# Sequence changes at a predicted minibinder interface on a PAP2 family phosphatase

The target was a phosphatase PAP2 family protein from *Trebonia* sp.; the sequence used may be a single domain of it. Enzymes of this family typically remove phosphate groups from lipids and other small substrates. The binder was a 65-residue minibinder.

Target sequence: MSALAEPHVAYPVLALAGVAAARRDGWWRAGAPCLAVAGGAVVRRRLSRLIARERPPAAVWLIEPEGFSLPSKHTTLAVLTAGATVRALGVRGGSLRAATLLAGAGIGASRVYLGVHWPTDVIAGWLFAEGWLRVTHG

Starting binder sequence: PSKKEKYIKILKKMLRIAIQYTNLLDELDDADDDDEKEELFEKIFKVLEEFLELVDEEEELYKEP

Computed backbone of the complex, before any changes:
């Protein structure tokens, strides 16, 4: 469904965003989008294991999920990728906010529809990703 | 109130929390003063605490028959 939540699509996109950032702001920016998202993904995984929240009942799953429920992996990655990408392209302010909101809402709604996440998992993923991007300036 | 009505109230609280959190992060980005930053972090932590309470409310609601 969402390309931004899949690593095999997300990281090539982030690498291209890194080239754009390097051309604009200098070579030291080339790896920043990938590093921000990879760091966030690692921290999300650690938090997920510590919280160990059960998913909604298996009877309602439309797909087979892996791992724990909170924070939503796909929502987190979608927001991280969208935010890091558009920021690397020089987008700031309300347009940056809109990009992360749309990515989170779209991917998050799909995960709840598929029955594999609680709504609070989606919100938690979005909150984490937004906080992470702000702290890392990613 | 029905289970659906209770769930809608939880969803409304989630939206409010997300908006409050985002606004506080925007204020934190613009803050230059250490005292102002500390106040904002305290507000952010309180919003996150409220979110954790909402996670518990959601779990309790799903356990209802």
């Amino acid at each position: 469904m969402s390309a931004l939540a899949e690593p095999h699509v997300a990281y090539p996109v982030l690498a291209l965003a890194g080239v754009a950032a390097a051309r604009r702001d200098g070579w030291w920016r080339a790896g920043a989008p990938c590093l921000a998202v990879a760091g966030g993904a690692v921290v999300r995984r650690r938090l997920s294991r510590l919280i160990a929240r059960e998913r909604p009942p298996a009877a309602v799953w439309l797909i087979e999920p892996e791992g724990f429920s909170l924070p939503s992996k796909h929502t987190t990655l979608a927001v991280l990728t969208a935010g890091a990408t558009v920021r690397a392209l020089g987008v700031r302010g309300g347009s940056l906010r809109a990009a992360t909101l749309l990515a989170g809402a779209g991917i998050g709604a799909s995960r709840v529809y598929l029955g594999v996440h609680w709504p609070t998992d989606v919100i938690a993923g979005w909150l984490f990703a937004e906080g992470w991007l702000r702290v890392t300036h990613g | 109130p029905s289970k659906k009505e209770k769930y809608i109230k939880i969803l409304k609280k989630m939206l409010r929390i997300a908006i409050q959190y985002t606004n506080l992060l925007d204020e934190l980005d613009d803050a230059d003063d250490d005292d102002e930053k500390e106040e904002l972090f305290e507000k952010i932590f309180k919003v996150l605490e409220e979110f954790l309470e909402l996670v518990d409310e959601e779990e309790e609601l799903y356990k209802e028959p």

The site on the target combined a greasy surface with several charges. Target residues I123, A124, W126 and L127 offered hydrophobic packing, with T120 beside them. Target arginines R53, R97 and R134 supplied positive charge, and target W118, P57 and L70 extended the surface.

Two binder helices covered this site. On helix 1, M14, A18, Y21, T22 and L25 packed against the target, while D26 and D29 formed salt bridges with target arginines. On helix 2, F51 and V55 packed on the hydrophobic surface, E58 paired with target R53, and Y62 packed on target W118.

All structures and binding outcomes described here were computed, and none has been tested by experiment. Each trial was compared with the incumbent, the best design up to that point.

## Trial 1: M14→L and F51→N

Both changes fell on residues facing the target. Binder M14, on helix 1, packed on target P119, T120 and I123. Binder F51, on helix 2, packed on target T120, I123, A124 and L127.

The pair was predicted to be neutral, and the starting design remained the incumbent. L14 kept all of M14's contacts, as expected from one hydrophobic side chain replacing another. N51 was left with only marginal contact with its four target neighbors, and binder V55 no longer packed on target L70. Binder E59 gained packing on target W118, which may have offset part of that loss.

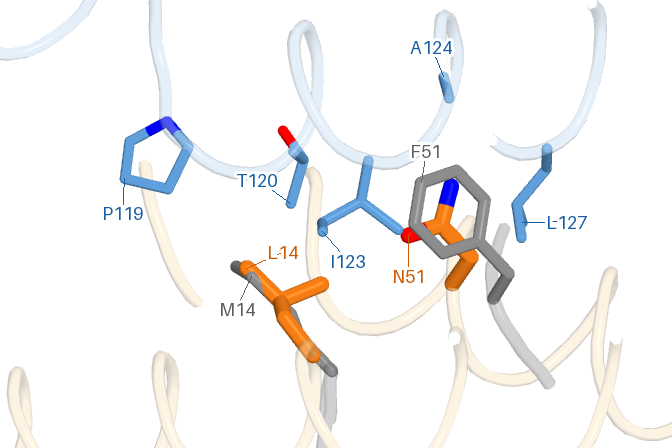
Close-up of M14→L and F51→N, with the old side chains in gray, the new ones in orange, and target residues P119, T120, I123, A124 and L127 in blue. The close-ups each come from a single predicted structure, whose polar contacts are dashed; the text goes by what most predictions agree on, which may be fewer bonds.

## Trial 2: D29→I and F51→G

Binder D29, near the end of helix 1, formed a salt bridge with target R134. Binder F51 was again the aromatic residue packed on target T120, I123, A124 and L127.

This version was predicted to bind more weakly, so the incumbent stood. Neither I29 nor G51 could be placed reliably in the model, so no new contacts can be described. Isoleucine cannot pair with an arginine and glycine has no side chain to pack, so either loss could have contributed; the trial does not separate them.

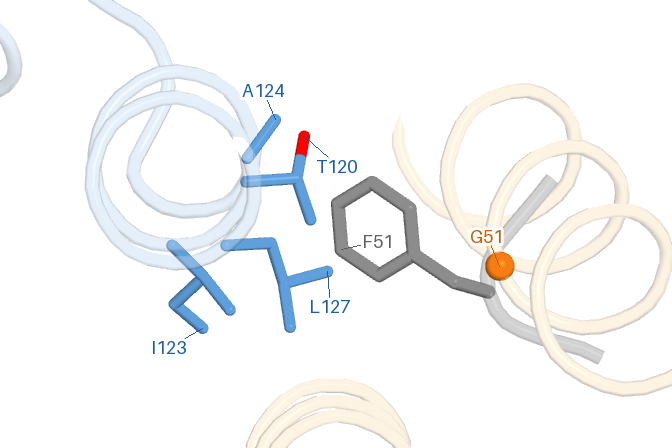
Close-up of F51→G, with target residues T120, I123, A124 and L127.

## Trial 3: F51→H and V55→A

Two helix 2 positions changed together. Binder F51 had its packing on target T120, I123, A124 and L127, and binder V55 packed on target L70 and T120.

The double change outperformed the incumbent in silico by a wide margin and was carried forward. H51 kept all four packing contacts and added a hydrogen bond to the backbone of target T120. A55 still packed on T120, and its own backbone hydrogen-bonded to target R53. Nearby, binder L25 reached target G131, L48 reached L127, and L52 took up packing on L70. Histidine's mix of aromatic and polar character probably suited this mixed surface, although the gain cannot be divided between the two changes.

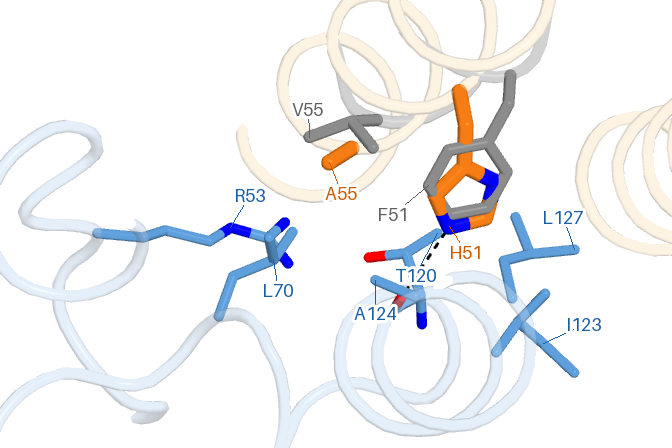
Close-up of F51→H and V55→A, with target residues R53, L70, T120, I123, A124 and L127.

## Trial 4: F41→K

Binder F41, early in helix 2, made no steady contact with the target. The change replaced a large aromatic side chain with a positively charged one.

It ranked about level with the incumbent, which was retained. K41 made no steady contact either, and the only recorded difference was that binder L25 stopped packing on target G131. A position this detached from the target probably had little direct influence on the interface.

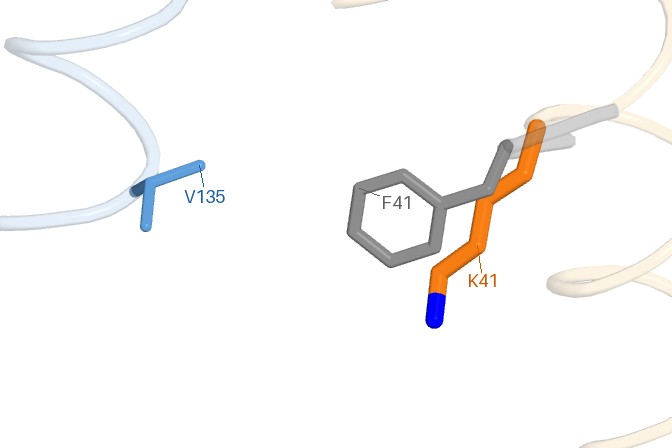
Close-up of F41→K, with target residue V135.

## Trial 5: E58→K

Binder E58, on helix 2, had several roles at once. It formed a salt bridge with target R53, packed on target W118 and T120, and hydrogen-bonded to both the side chain and the backbone of T120.

Reversing its charge was predicted to be strongly deleterious, and the incumbent was unchanged. K58 had no reliable position in the model. The likely reason is electrostatic: a positive lysine would repel target R53, where glutamate had attracted it.

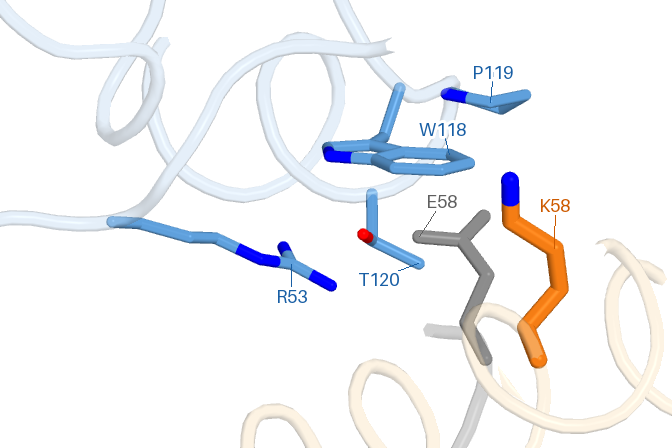
Close-up of E58→K, with target residues R53, W118, P119 and T120.

## Trial 6: D26→S and L52→I

Binder D26, on helix 1, formed salt bridges with target R97 and R134. Binder L52, on helix 2, packed on target L70.

Together the changes ranked worse than the incumbent, and neither was kept. S26 retained a hydrogen bond to R97 but no salt bridge, while I52 still packed on L70. The missing negative charge beside two arginines is a plausible cause, though a contribution from L52→I cannot be excluded.

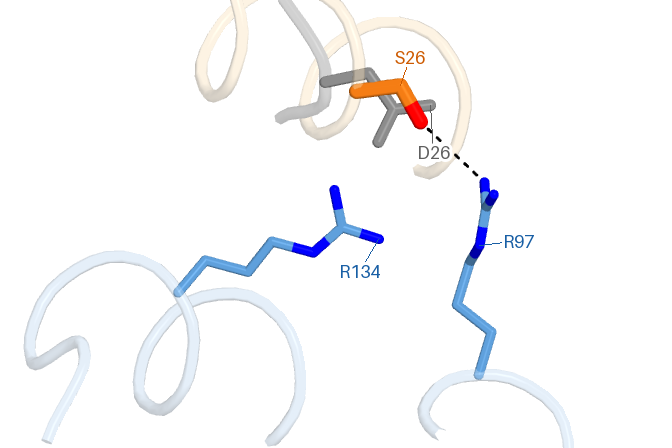
Close-up of D26→S, with target residues R97 and R134.

## Trial 7: L25→V

Binder L25, on helix 1, packed on target E130, G131 and R134. Valine is also hydrophobic, but shorter.

The change was predicted to be neutral, and the incumbent stayed in place. V25 packed only on R134, consistent with its smaller size. The lost contacts with E130 and G131 therefore seemed to matter little to the prediction.

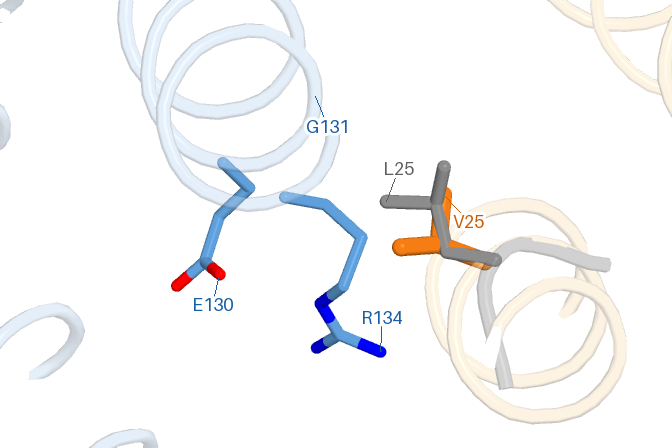
Close-up of L25→V, with target residues E130, G131 and R134.

## Trial 8: D26→Q and E58→Y

Both changes removed a negative charge. Binder D26 bridged target R97 and R134; binder E58 bridged target R53, packed on W118 and T120, and hydrogen-bonded to T120.

The combination underperformed in silico, leaving the incumbent in place. Q26 had only slight contact with R134, and Y58 packed on target W118 and P119. Binder D56 took over a salt bridge with R53, and binder E59 hydrogen-bonded to W118, but binder M14 lost its packing on P119 and A55 its backbone hydrogen bond to R53. Losing charge opposite the arginines probably hurt, but the share due to each change is unknown.

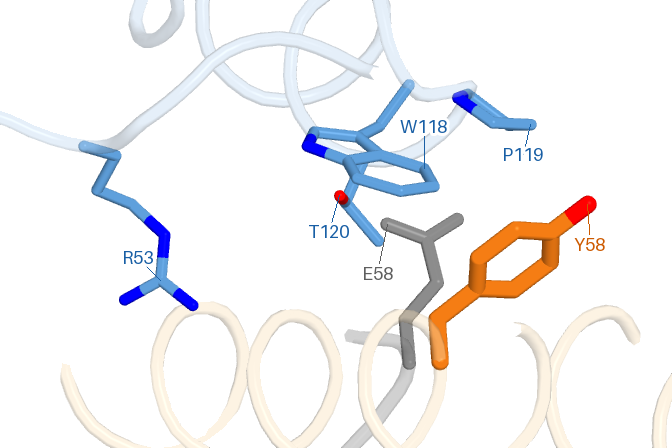
Close-up of E58→Y, with target residues R53, W118, P119 and T120.

## Trial 9: Y62→V

Binder Y62, near the end of helix 2, packed on target P57 and W118. The change exchanged an aromatic ring for a small hydrophobic side chain.

No real difference in binding was predicted, and the incumbent was kept. V62 still packed on W118 but no longer on P57, and binder E58 lost its hydrogen bond to the backbone of T120. Hydrophobic contact with W118 may have been enough at this edge of the site.

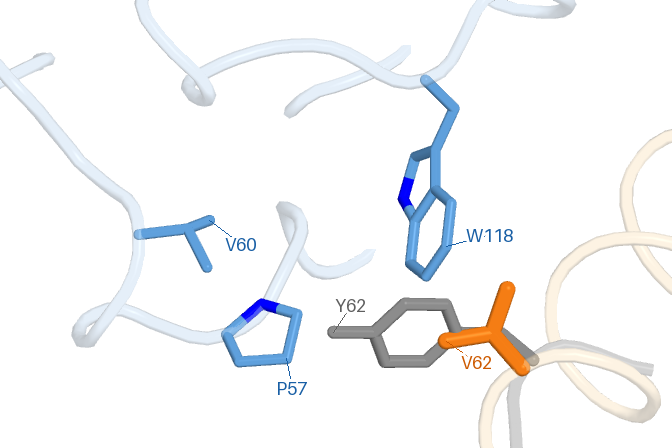
Close-up of Y62→V, with target residues P57, V60 and W118.

## Trial 10: Y21→I

Binder Y21, on helix 1, packed on target L127 and hydrogen-bonded to the backbone of target L127 and G131. Isoleucine could offer packing but no side-chain hydrogen bond.

The variant ranked far worse than the incumbent, which was retained. I21 did pack on L127, and binder A18 gained packing on target W126, but binder L48 and H51 both lost contact with L127. Those losses point in the direction of the result, without establishing why the predicted penalty was so large.

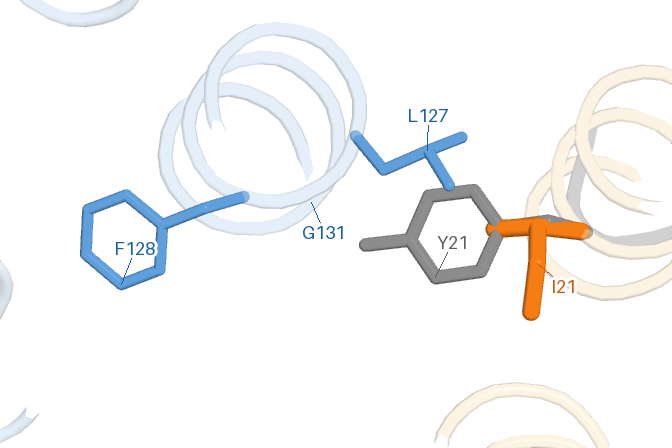
Close-up of Y21→I, with target residues L127, F128 and G131.

## Trial 11: Y21→V

The same tyrosine was changed again, this time to a smaller hydrophobic residue. As before, the original Y21 combined packing on target L127 with hydrogen bonds to the backbone of L127 and G131.

Here the prediction was neutral, and the incumbent did not change. V21 packed on L127 without the hydrogen bonds, and binder L48 and H51 again lost their packing on L127. Isoleucine had shown these same losses with a very different outcome, so the contacts do not explain the gap between the two.

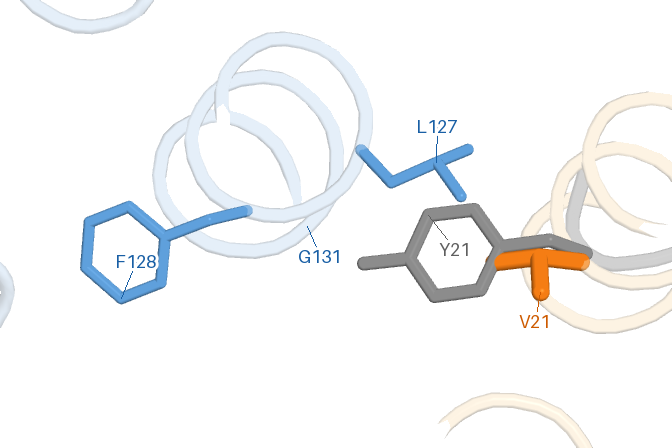
Close-up of Y21→V, with target residues L127, F128 and G131.

## Trial 12: D29→E and H51→Y

Binder D29 formed a salt bridge with target R134. Binder H51 packed on target T120, I123, A124 and L127 and hydrogen-bonded to the backbone of T120.

This pair was predicted to bind much more weakly, and the incumbent held. E29 packed on R134 without the salt bridge, while Y51 reproduced every listed contact of H51. Elsewhere, binder L48 lost L127, A55 lost its packing on T120, and E58 lost its hydrogen bond to the T120 backbone. The bulkier tyrosine may have disturbed its neighbors, but D29→E could equally have been responsible.

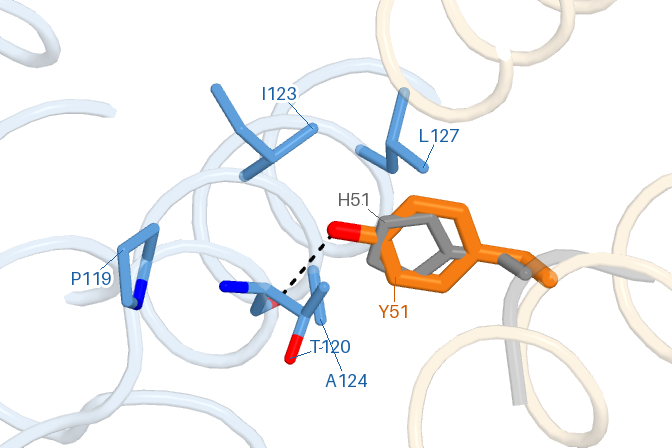
Close-up of H51→Y, with target residues P119, T120, I123, A124 and L127.

## Trial 13: Y21→L

Binder Y21 was changed once more, from the tyrosine that packed on target L127 and hydrogen-bonded to the backbone of L127 and G131, to leucine.

Leucine ranked far below the incumbent, which again carried forward. L21 could not be placed reliably, so its contacts are unknown. Leucine cannot make the tyrosine's side-chain hydrogen bonds, but neither could the neutral valine, so that loss alone is not a sufficient explanation.

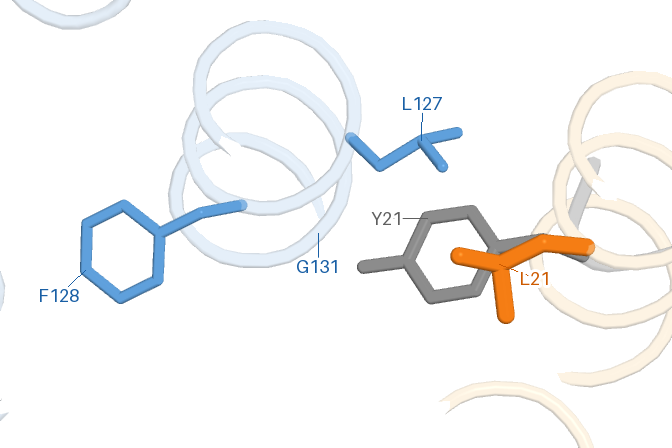
Close-up of Y21→L, with target residues L127, F128 and G131.

## Trial 14: L54→R

Binder L54, on helix 2, came only marginally near target T120. Arginine brought a longer, positively charged side chain to that position.

The change was predicted to be deleterious and was not kept. R54 was no closer to T120 than leucine had been, and binder M14 lost its packing on target P119. The direct contacts at position 54 do not account for the decline.

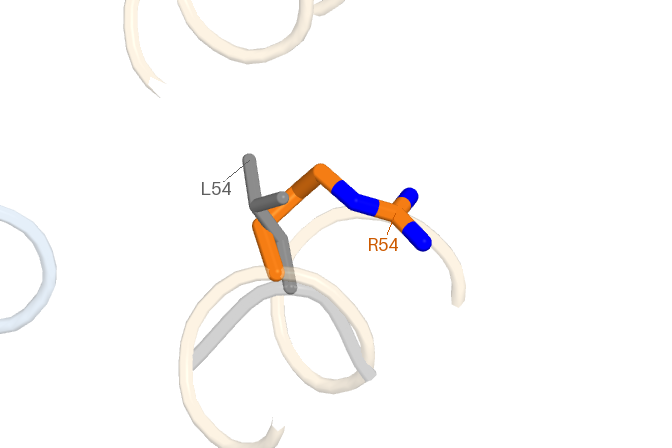
Close-up of L54→R, with no target residue close enough to be drawn.

## Trial 15: L52→F

Binder L52, on helix 2, packed on target L70. Phenylalanine kept the hydrophobic character but added bulk.

Despite reaching further, the variant was predicted to bind more weakly, and the incumbent remained. F52 packed on both I51 and L70 of the target, while binder L48 lost its packing on L127. The larger ring may have gained one contact at the expense of the neighboring fit.

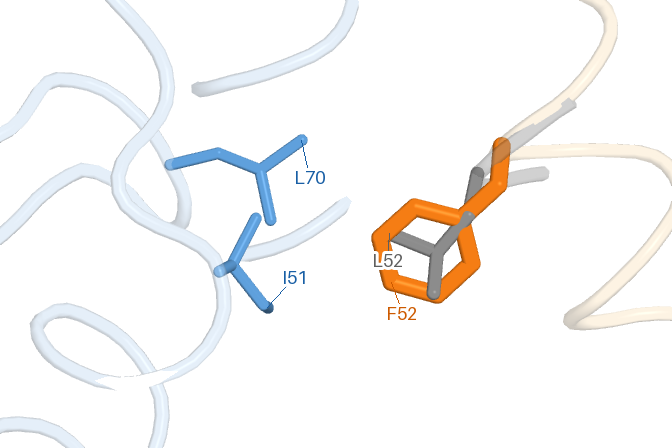
Close-up of L52→F, with target residues I51 and L70.

## Trial 16: L61→V

Binder L61, near the end of helix 2, had no steady contact with the target. Valine made the side chain slightly smaller while keeping it hydrophobic.

The change was predicted to be beneficial, and this version became the incumbent. V61 also made no steady target contact, and no other contact changes were recorded. The interface therefore offers no explanation for the gain.

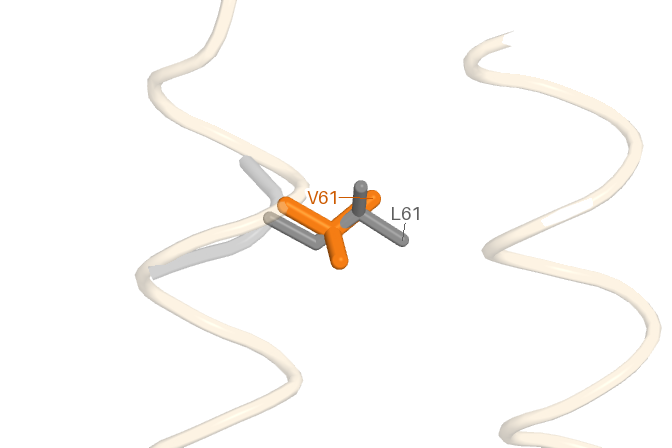
Close-up of L61→V, with no target residue close enough to be drawn.

## The final design

The best design overall carried F51→H, V55→A and L61→V, and was predicted to bind far more tightly than the starting design. Its modeled interface was confident.

Final binder sequence: PSKKEKYIKILKKMLRIAIQYTNLLDELDDADDDDEKEELFEKIFKVLEEHLELADEEEEVYKEP

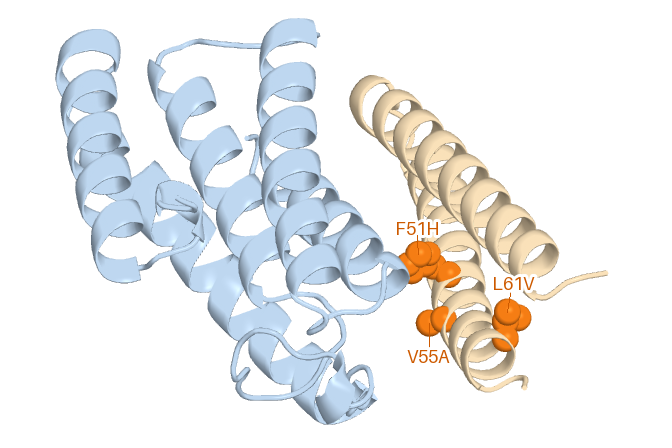
The whole final complex, with the target in pale blue, the binder in pale orange, and the side chains that differ from the start shown as orange spheres.

## What this target wants from a binder

The predictions favor a binder that sets negative charge against the target's arginines and packs closely around T120 and L127. The clearest single-change evidence concerns binder position 58: glutamate there met R53 and T120, and lysine was strongly disfavored. Binder D26 and D29, facing R97 and R134, are also worth keeping acidic, although every change to them was tested alongside another.

At position 51, the predictions favor histidine, which combined packing with a hydrogen bond to the T120 backbone. Its benefit arrived together with alanine at 55, and tyrosine's poor showing came with D29→E, so neither effect is isolated. Position 52 appears to need a hydrophobic side chain of modest size facing L70; leucine was preferred to phenylalanine.

Position 21 calls for caution. Tyrosine and valine ranked alike, while isoleucine and leucine fared far worse, so hydrophobicity alone is no guide. Positions 25 and 62 tolerated valine, suggesting that a smaller hydrophobic residue can suffice there.

Finally, residues away from the target still deserve attention. L61→V helped and L54→R hurt without a clear explanation in the contacts, whereas F41→K made little difference. The main things to avoid are positive charge opposite R53 and added bulk at position 52.